Designing a minibinder against a universal stress protein

A phenylalanine on a short, greasy helix is the landmark of this site on the universal stress protein of Desulfonatronum thiosulfatophilum. The starting design, a 92-residue minibinder, meets that helix and the surrounding surface mainly through its own second and fourth helices.

Target sequence: MQIKKILCAVDFSPVSDKVADYAKSLAGPLDAEIICIHVVPSGTIYADFGIPMNSMESFCTTMITEGEKTLAAFNEKHFYDKQYRAKVTCGDFSEQILACAKEEQVDMIVMGTHGRKGMDKLLFGSVAEKVLRQAPCPVVAIRPS

Starting design: ELEELIIEIYEILEEKFPDKSDAVEEIISVLYFFLQLVKDNEKAKEKFREMLEEFIKALEEIPDDPESKKKVMKKILIKLLKFRKYLKKVFQ

All structures here are computed, and every shift in binding is a prediction rather than a measurement. Changes are always made to the binder, and each variant is built on and compared with the current lead, at first the starting design.

1. Problem: What does Tyr32→Met do in helix 2? Solution: The variant ranks lower and is set aside. The tyrosine lies against the target's Ser13 and Pro14, whereas the methionine variant cannot be placed reliably. Aromatic rings stack well on proline, and a flexible chain is probably a poor substitute.

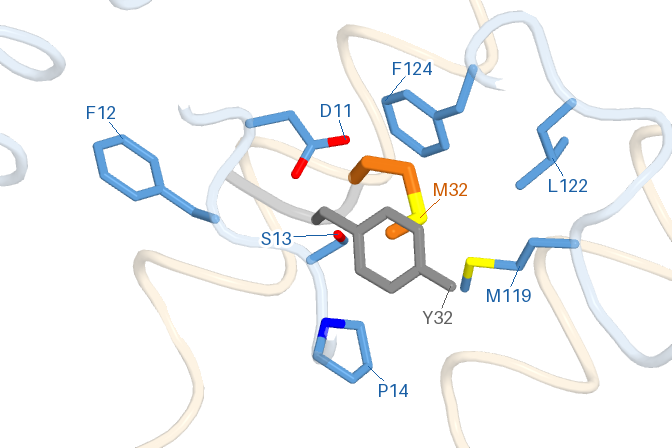
Tyr32→Met near the target's Phe12, Ser13 and Pro14, with the old side chain gray, the new one orange and target residues blue. These views use one predicted model apiece and draw its polar contacts as dashes; the discussion ignores those that don't recur across predictions.

2. Problem: How does Glu25→Asp/Glu26→Asn, shortening two neighbors in helix 2, fare? Solution: It ranks about level, so the current lead stands. Asp25 hydrogen-bonds to the target's Ser126 but gives up the glutamate's contacts with His114 and Val127. Asn26 keeps the target's Ile45 and loses Pro41. New contacts elsewhere, including binder Ala23 with target Phe49, may offset the shorter reach.

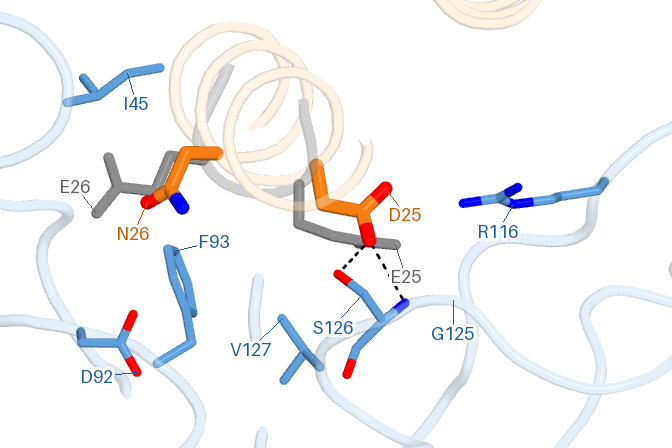
Glu25→Asp/Glu26→Asn with the target's Ile45, Phe93, Ser126 and Val127.

3. Problem: What follows from Tyr32→Lys? Solution: The change is expected to hurt and is dropped. Again no dependable bound structure emerges. Lysine is flexible and charged, and seems ill suited to replace a flat ring against the target's Ser13 and Pro14.

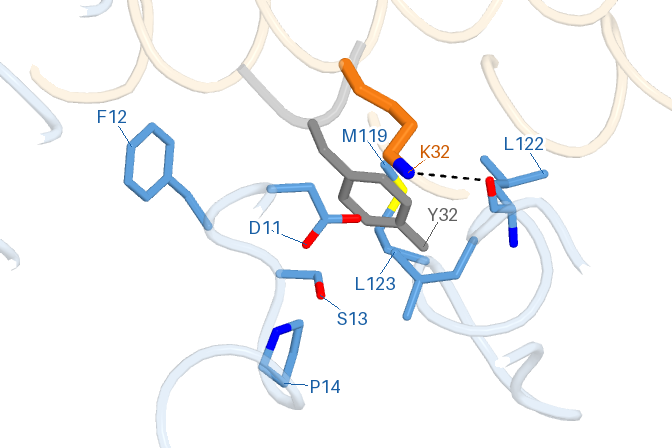
Tyr32→Lys beside the target's Asp11, Phe12, Ser13 and Pro14.

4. Problem: What is the effect of Lys20→Tyr, in the loop before helix 2? Solution: It is predicted to boost binding, and this variant becomes the current lead. The lysine has no lasting contact with the target, while the tyrosine reaches its Phe49. Covering one aromatic ring with another plausibly explains the gain, although contacts elsewhere also shift.

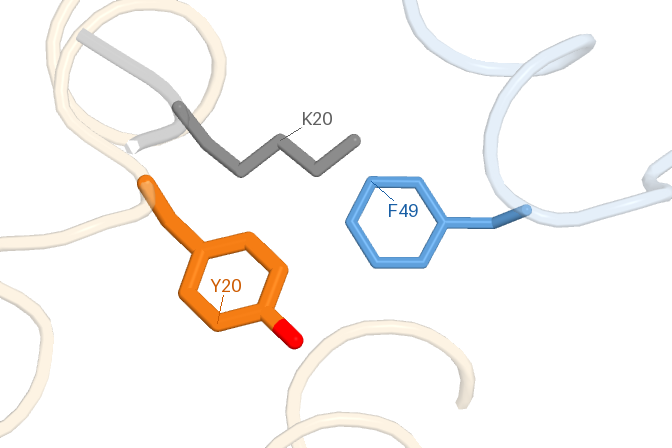
Lys20→Tyr and the target's Phe49.

5. Problem: How does Tyr32→Trp compare? Solution: The variant ranks higher, and Trp32 is carried forward. Tryptophan keeps the target's Ser13 and Pro14 and extends to Phe12, suggesting that this patch has room for a broader aromatic face. The binder's Glu14 also gains a hydrogen bond to the target's His114.

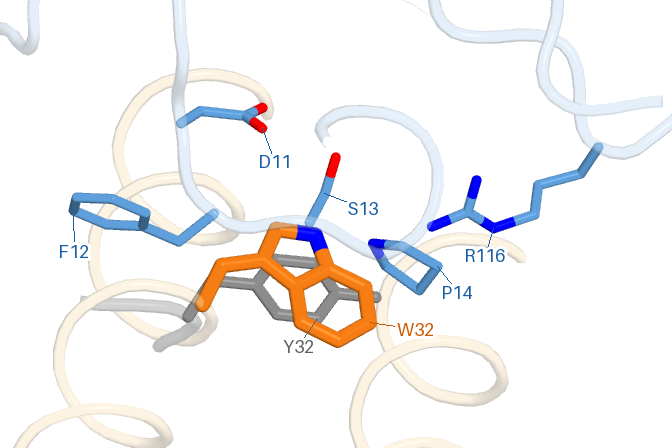
Tyr32→Trp with the target's Phe12, Ser13 and Pro14.

6. Problem: Does Ser21→Asn, at the start of helix 2, matter? Solution: The ranking is essentially unchanged, and the serine stays. A backbone hydrogen bond to the target's Ser126 gives way to a bond with its Arg116, while binder Glu14 loses target His114. This looks like an even trade of polar contacts.

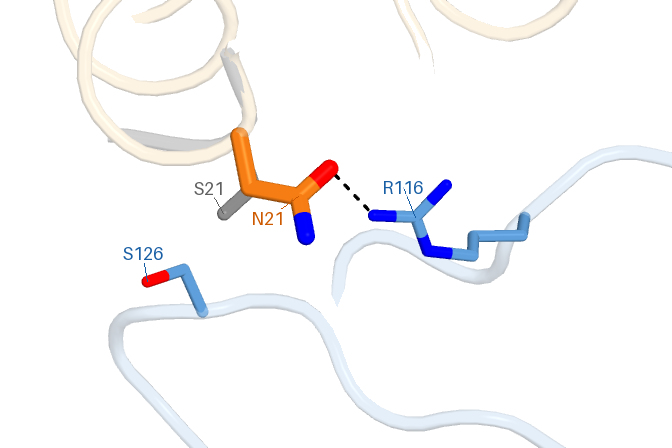
Ser21→Asn with the target's Arg116 and Ser126.

7. Problem: What happens with Trp32→Tyr/Ile78→Ala, in helices 2 and 4? Solution: The pair is predicted to diminish binding and is not kept. Tyr32 no longer reaches the target's Phe12, and Ala78 only grazes the target's Ile51, against which the isoleucine rests. Variant 5 already favors tryptophan over tyrosine, so any separate cost of the alanine is unknown.

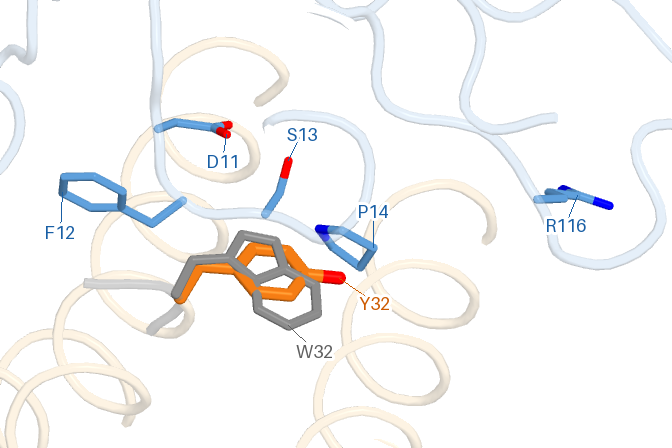
Trp32→Tyr near the target's Phe12, Ser13 and Pro14.

8. Problem: Where does Ala23→Ser/Lys74→Leu, also in helices 2 and 4, rank? Solution: It ranks lower, leaving the current lead in place. Both original residues touch the target's Phe49. Afterward, Ser23 meets its Ile45 instead and Leu74 retains only its Ile51, which the binder's Leu77 and Ile78 both lose. Poorer coverage of this greasy patch is a likely cause, though neither change is isolated.

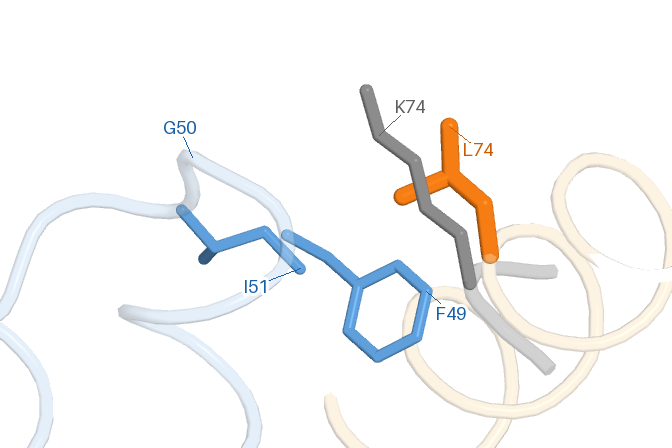
Lys74→Leu beside the target's Phe49, Gly50 and Ile51.

9. Problem: What comes of Tyr10→Asn/Trp32→Ser, in helices 1 and 2? Solution: The variant ranks far lower and is discarded. In the current lead, Tyr10 leans on the target's His114, and Trp32 covers its Phe12, Ser13 and Pro14. With both rings replaced by small polar groups, the binder's placement becomes uncertain. Lost aromatic surface may be responsible, but this variant cannot apportion the loss.

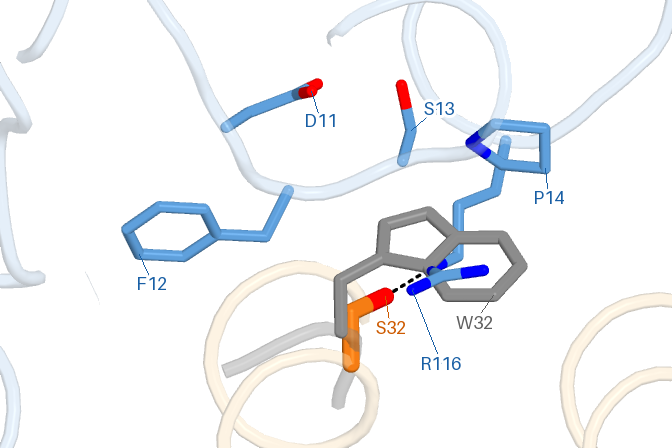
Trp32→Ser with the target's Phe12, Ser13 and Pro14.

10. Problem: How does the binder take Ile7→Glu/Val30→Thr, in helices 1 and 2? Solution: Together the changes are expected to help, and both enter the current lead. Glu7 brushes the target's Pro14, where the isoleucine has no stable contact. Thr30, similar in shape to valine, keeps the target's Pro41, while binder Trp32 loses target Phe12. These contacts do not explain the gain.

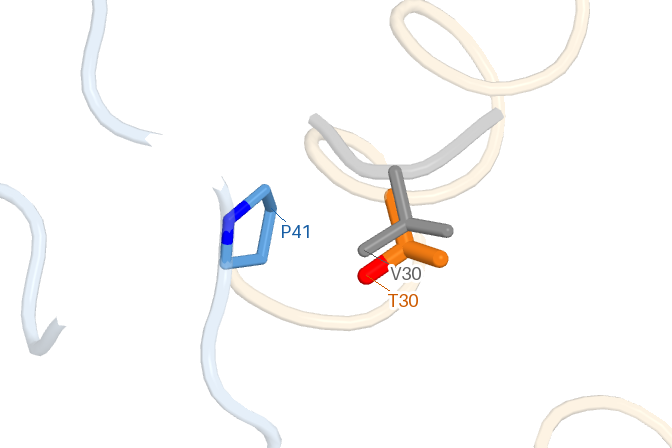
Val30→Thr next to the target's Pro41.

11. Problem: What does Gln36→Trp/Arg84→Met do, in helices 2 and 4? Solution: It is predicted to diminish binding, so neither change is kept. Trp36 adds the target's Phe74 to the glutamine's partners, Phe12 and Thr70. Met84 spreads from the target's Phe59 onto Thr62 and Met63, but forfeits the arginine's hydrogen bond to the Pro41 backbone. Binder Glu26 also loses its bond to target Gly43, and binder Asp22 nears the like-charged target Asp92. These polar costs may outweigh the added nonpolar contact.

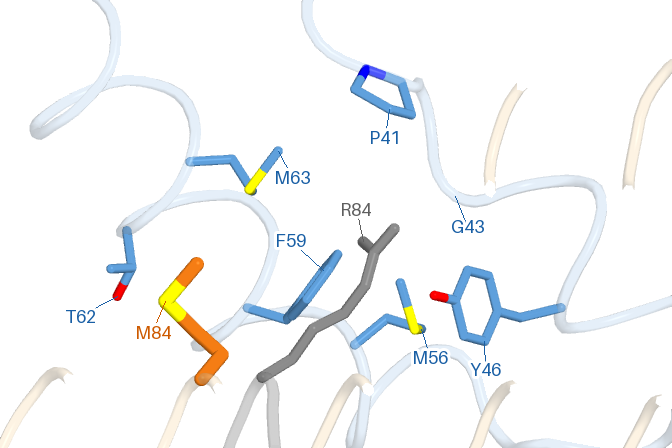
Arg84→Met among the target's Pro41, Phe59, Thr62 and Met63.

12. Problem: What is the result of Ser29→Asp, midway along helix 2? Solution: This change is expected to hurt, and the serine remains. Serine lightly touches the target's Pro41, whereas aspartate puts a negative charge close to the target's Asp11. Repulsion between the carboxylates is the likely explanation.

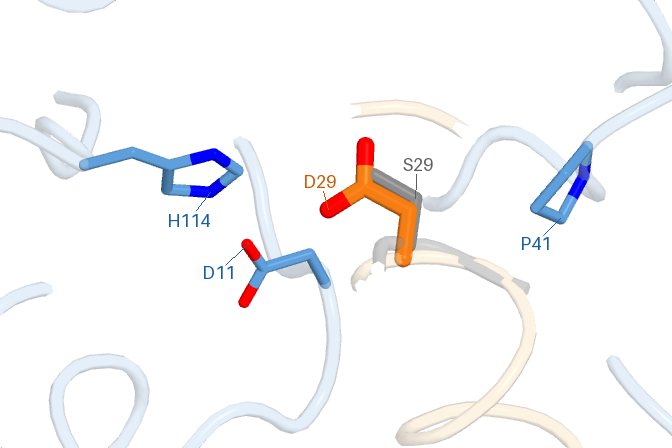
Ser29→Asp with the target's Asp11, Pro41 and His114.

13. Problem: How does Gln36→Asn fare? Solution: It ranks lower and is not adopted. Asparagine keeps the target's Phe12 and Thr70 and even hydrogen-bonds to the threonine. However, binder Phe33 slips from target Phe12 and Gly67 toward Pro41, and the backbone of binder Leu77 loses its bond to target Tyr46. The shorter amide may make its new bond at the expense of the surrounding fit.

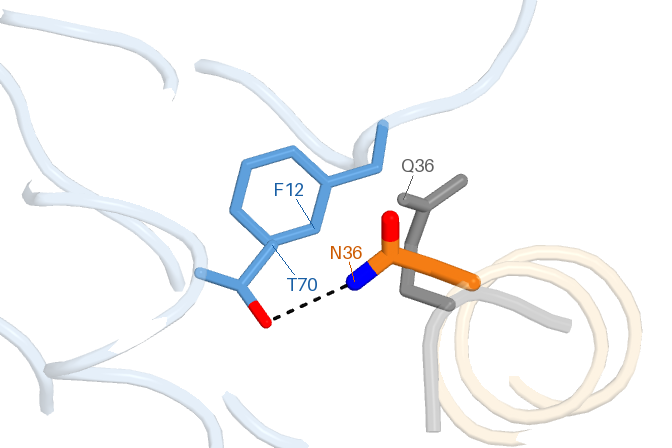
Gln36→Asn beside the target's Phe12 and Thr70.

14. Problem: What follows from Tyr10→Glu/Lys88→Val, in helices 1 and 4? Solution: The variant ranks higher and takes over as the current lead. Glu10 only skims the target's His114, on which the tyrosine rests. Val88 trades the lysine's hydrogen bond to target Ser58 for nonpolar contact with Phe59. Meanwhile binder Glu25 gains target His114 and a bond to the Val127 backbone, and binder Ser29 bonds to target Asp11. Any of these could contribute, and neither change earns the credit alone.

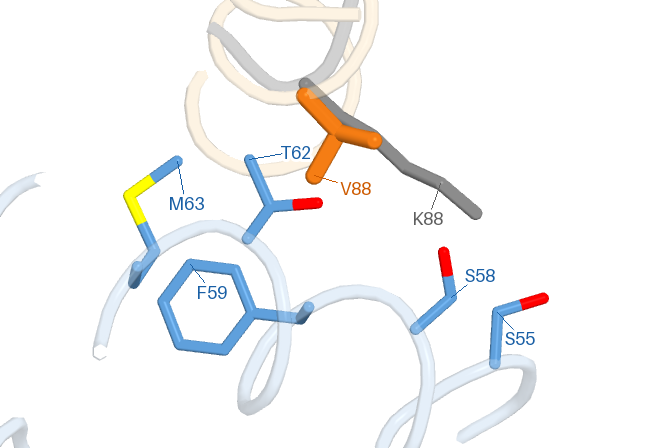
Lys88→Val near the target's Ser58, Phe59 and Thr62.

15. Problem: What does Trp32→Ser do by itself? Solution: It is predicted to diminish binding sharply, and the tryptophan stays. In the current lead the ring again spans the target's Phe12, Ser13 and Pro14, but serine reaches only Ser13. Uncovering the nonpolar residues probably drives the loss. This change could therefore account for much of variant 9's fall.

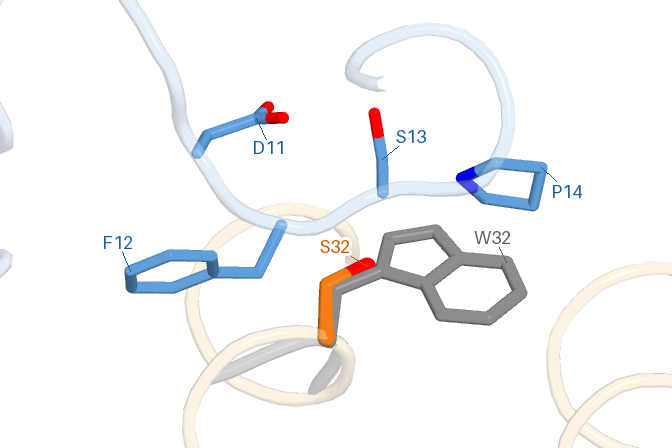
Trp32→Ser with the target's Asp11, Phe12, Ser13 and Pro14.

16. Problem: How does Glu26→Val/Leu81→Ala compare, in helices 2 and 4? Solution: It ranks about the same, and the current lead is retained. Val26 gives up the glutamate's hydrogen bonds to the backbone of target Gly43 and Thr44, keeps Ile45 and gains Phe93. Ala81 still touches the target's Tyr46 and Met53, as leucine does. Nonpolar contact may compensate for the lost bonds, though the two changes could also mask each other.

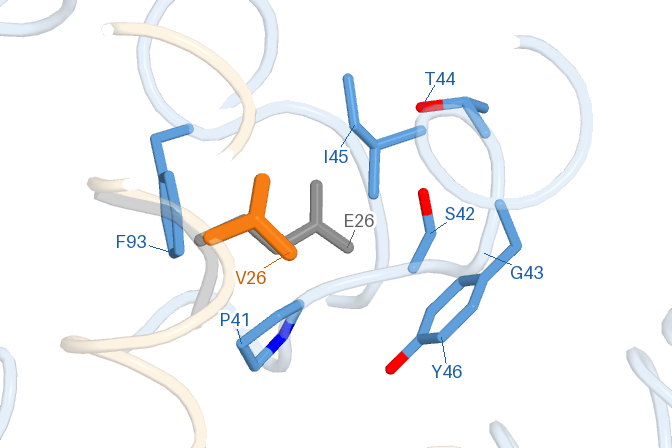
Glu26→Val with the target's Gly43, Thr44, Ile45 and Phe93.

17. Problem: What is the effect of Gln36→Tyr/Leu77→Ile, in helices 2 and 4? Solution: The combination is expected to hurt and is left behind. Tyr36 meets the same target residues as glutamine, Phe12 and Thr70. Ile77 keeps the target's Tyr46, Phe49 and Ile51, but loses Ile45 and the backbone hydrogen bond to Tyr46. Branching nearer the backbone may spoil the fit, though the tyrosine could equally be responsible.

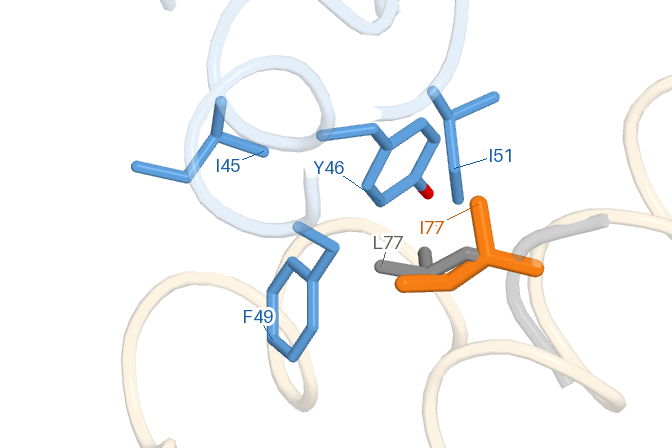
Leu77→Ile among the target's Ile45, Tyr46, Phe49 and Ile51.

18. Problem: Where does Leu81→Phe, in helix 4, rank? Solution: It ranks roughly even, so the leucine stays. Phenylalanine keeps the target's Tyr46 and exchanges Met53 for Ile51, while binder Leu77 loses its backbone bond to Tyr46. Taken with variant 16, this suggests that position 81 tolerates nonpolar side chains of quite different sizes.

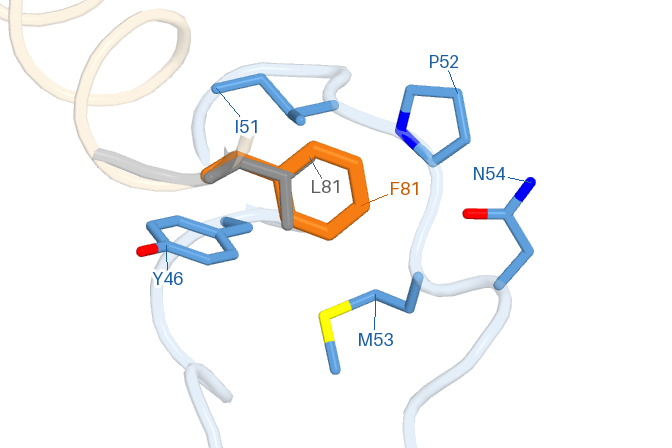
Leu81→Phe beside the target's Tyr46, Ile51 and Met53.

The best design overall is variant 14, which carries Ile7→Glu/Tyr10→Glu/Lys20→Tyr/Val30→Thr/Tyr32→Trp/Lys88→Val. It ranks far higher than the starting design, and its interface is modelled with confidence.

Final design: ELEELIEEIEEILEEKFPDYSDAVEEIISTLWFFLQLVKDNEKAKEKFREMLEEFIKALEEIPDDPESKKKVMKKILIKLLKFRKYLVKVFQ

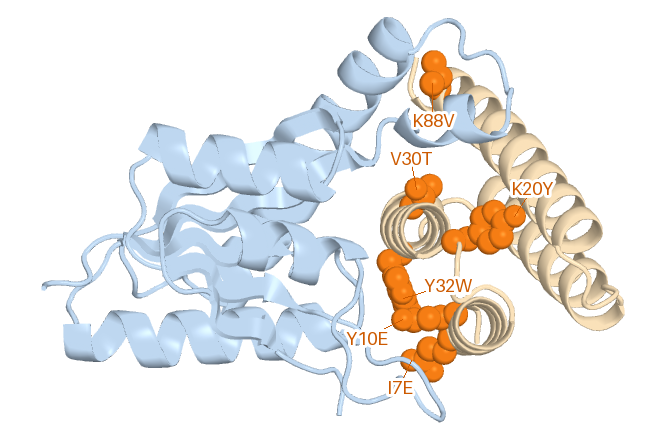
The whole final complex, with the target pale blue, the binder pale orange and side chains that differ from the start as orange spheres.

For this target, the predictions most clearly favor a large aromatic at binder position 32, over the target's Phe12, Ser13 and Pro14. Tryptophan ranks above tyrosine, while methionine, lysine and especially serine are expected to hurt. They also favor covering the target's Phe49 with tyrosine at binder position 20. The binder's Ala23, Lys74, Leu77 and Ile78 share the greasy patch around Phe49 and Ile51 and appear worth keeping, although they are changed only in pairs. Binder Phe33, never varied, adds broad nonpolar contact, and Val88 suits target Phe59 without its own benefit being established.

Among the polar positions, the predictions favor a small, neutral hydrogen-bonding residue at 29 and glutamine at 36. The binder's Asp22 and Glu25 supply bonds around the target's Ser126, Val127 and Lys130, and its Arg84 reaches the backbone at target Ser42. Binder positions 21, 26 and 81 look more forgiving. The predictions argue against losing the ring at 32, placing an acid beside the target's Asp11, or accepting a new local contact that disturbs the fit around it.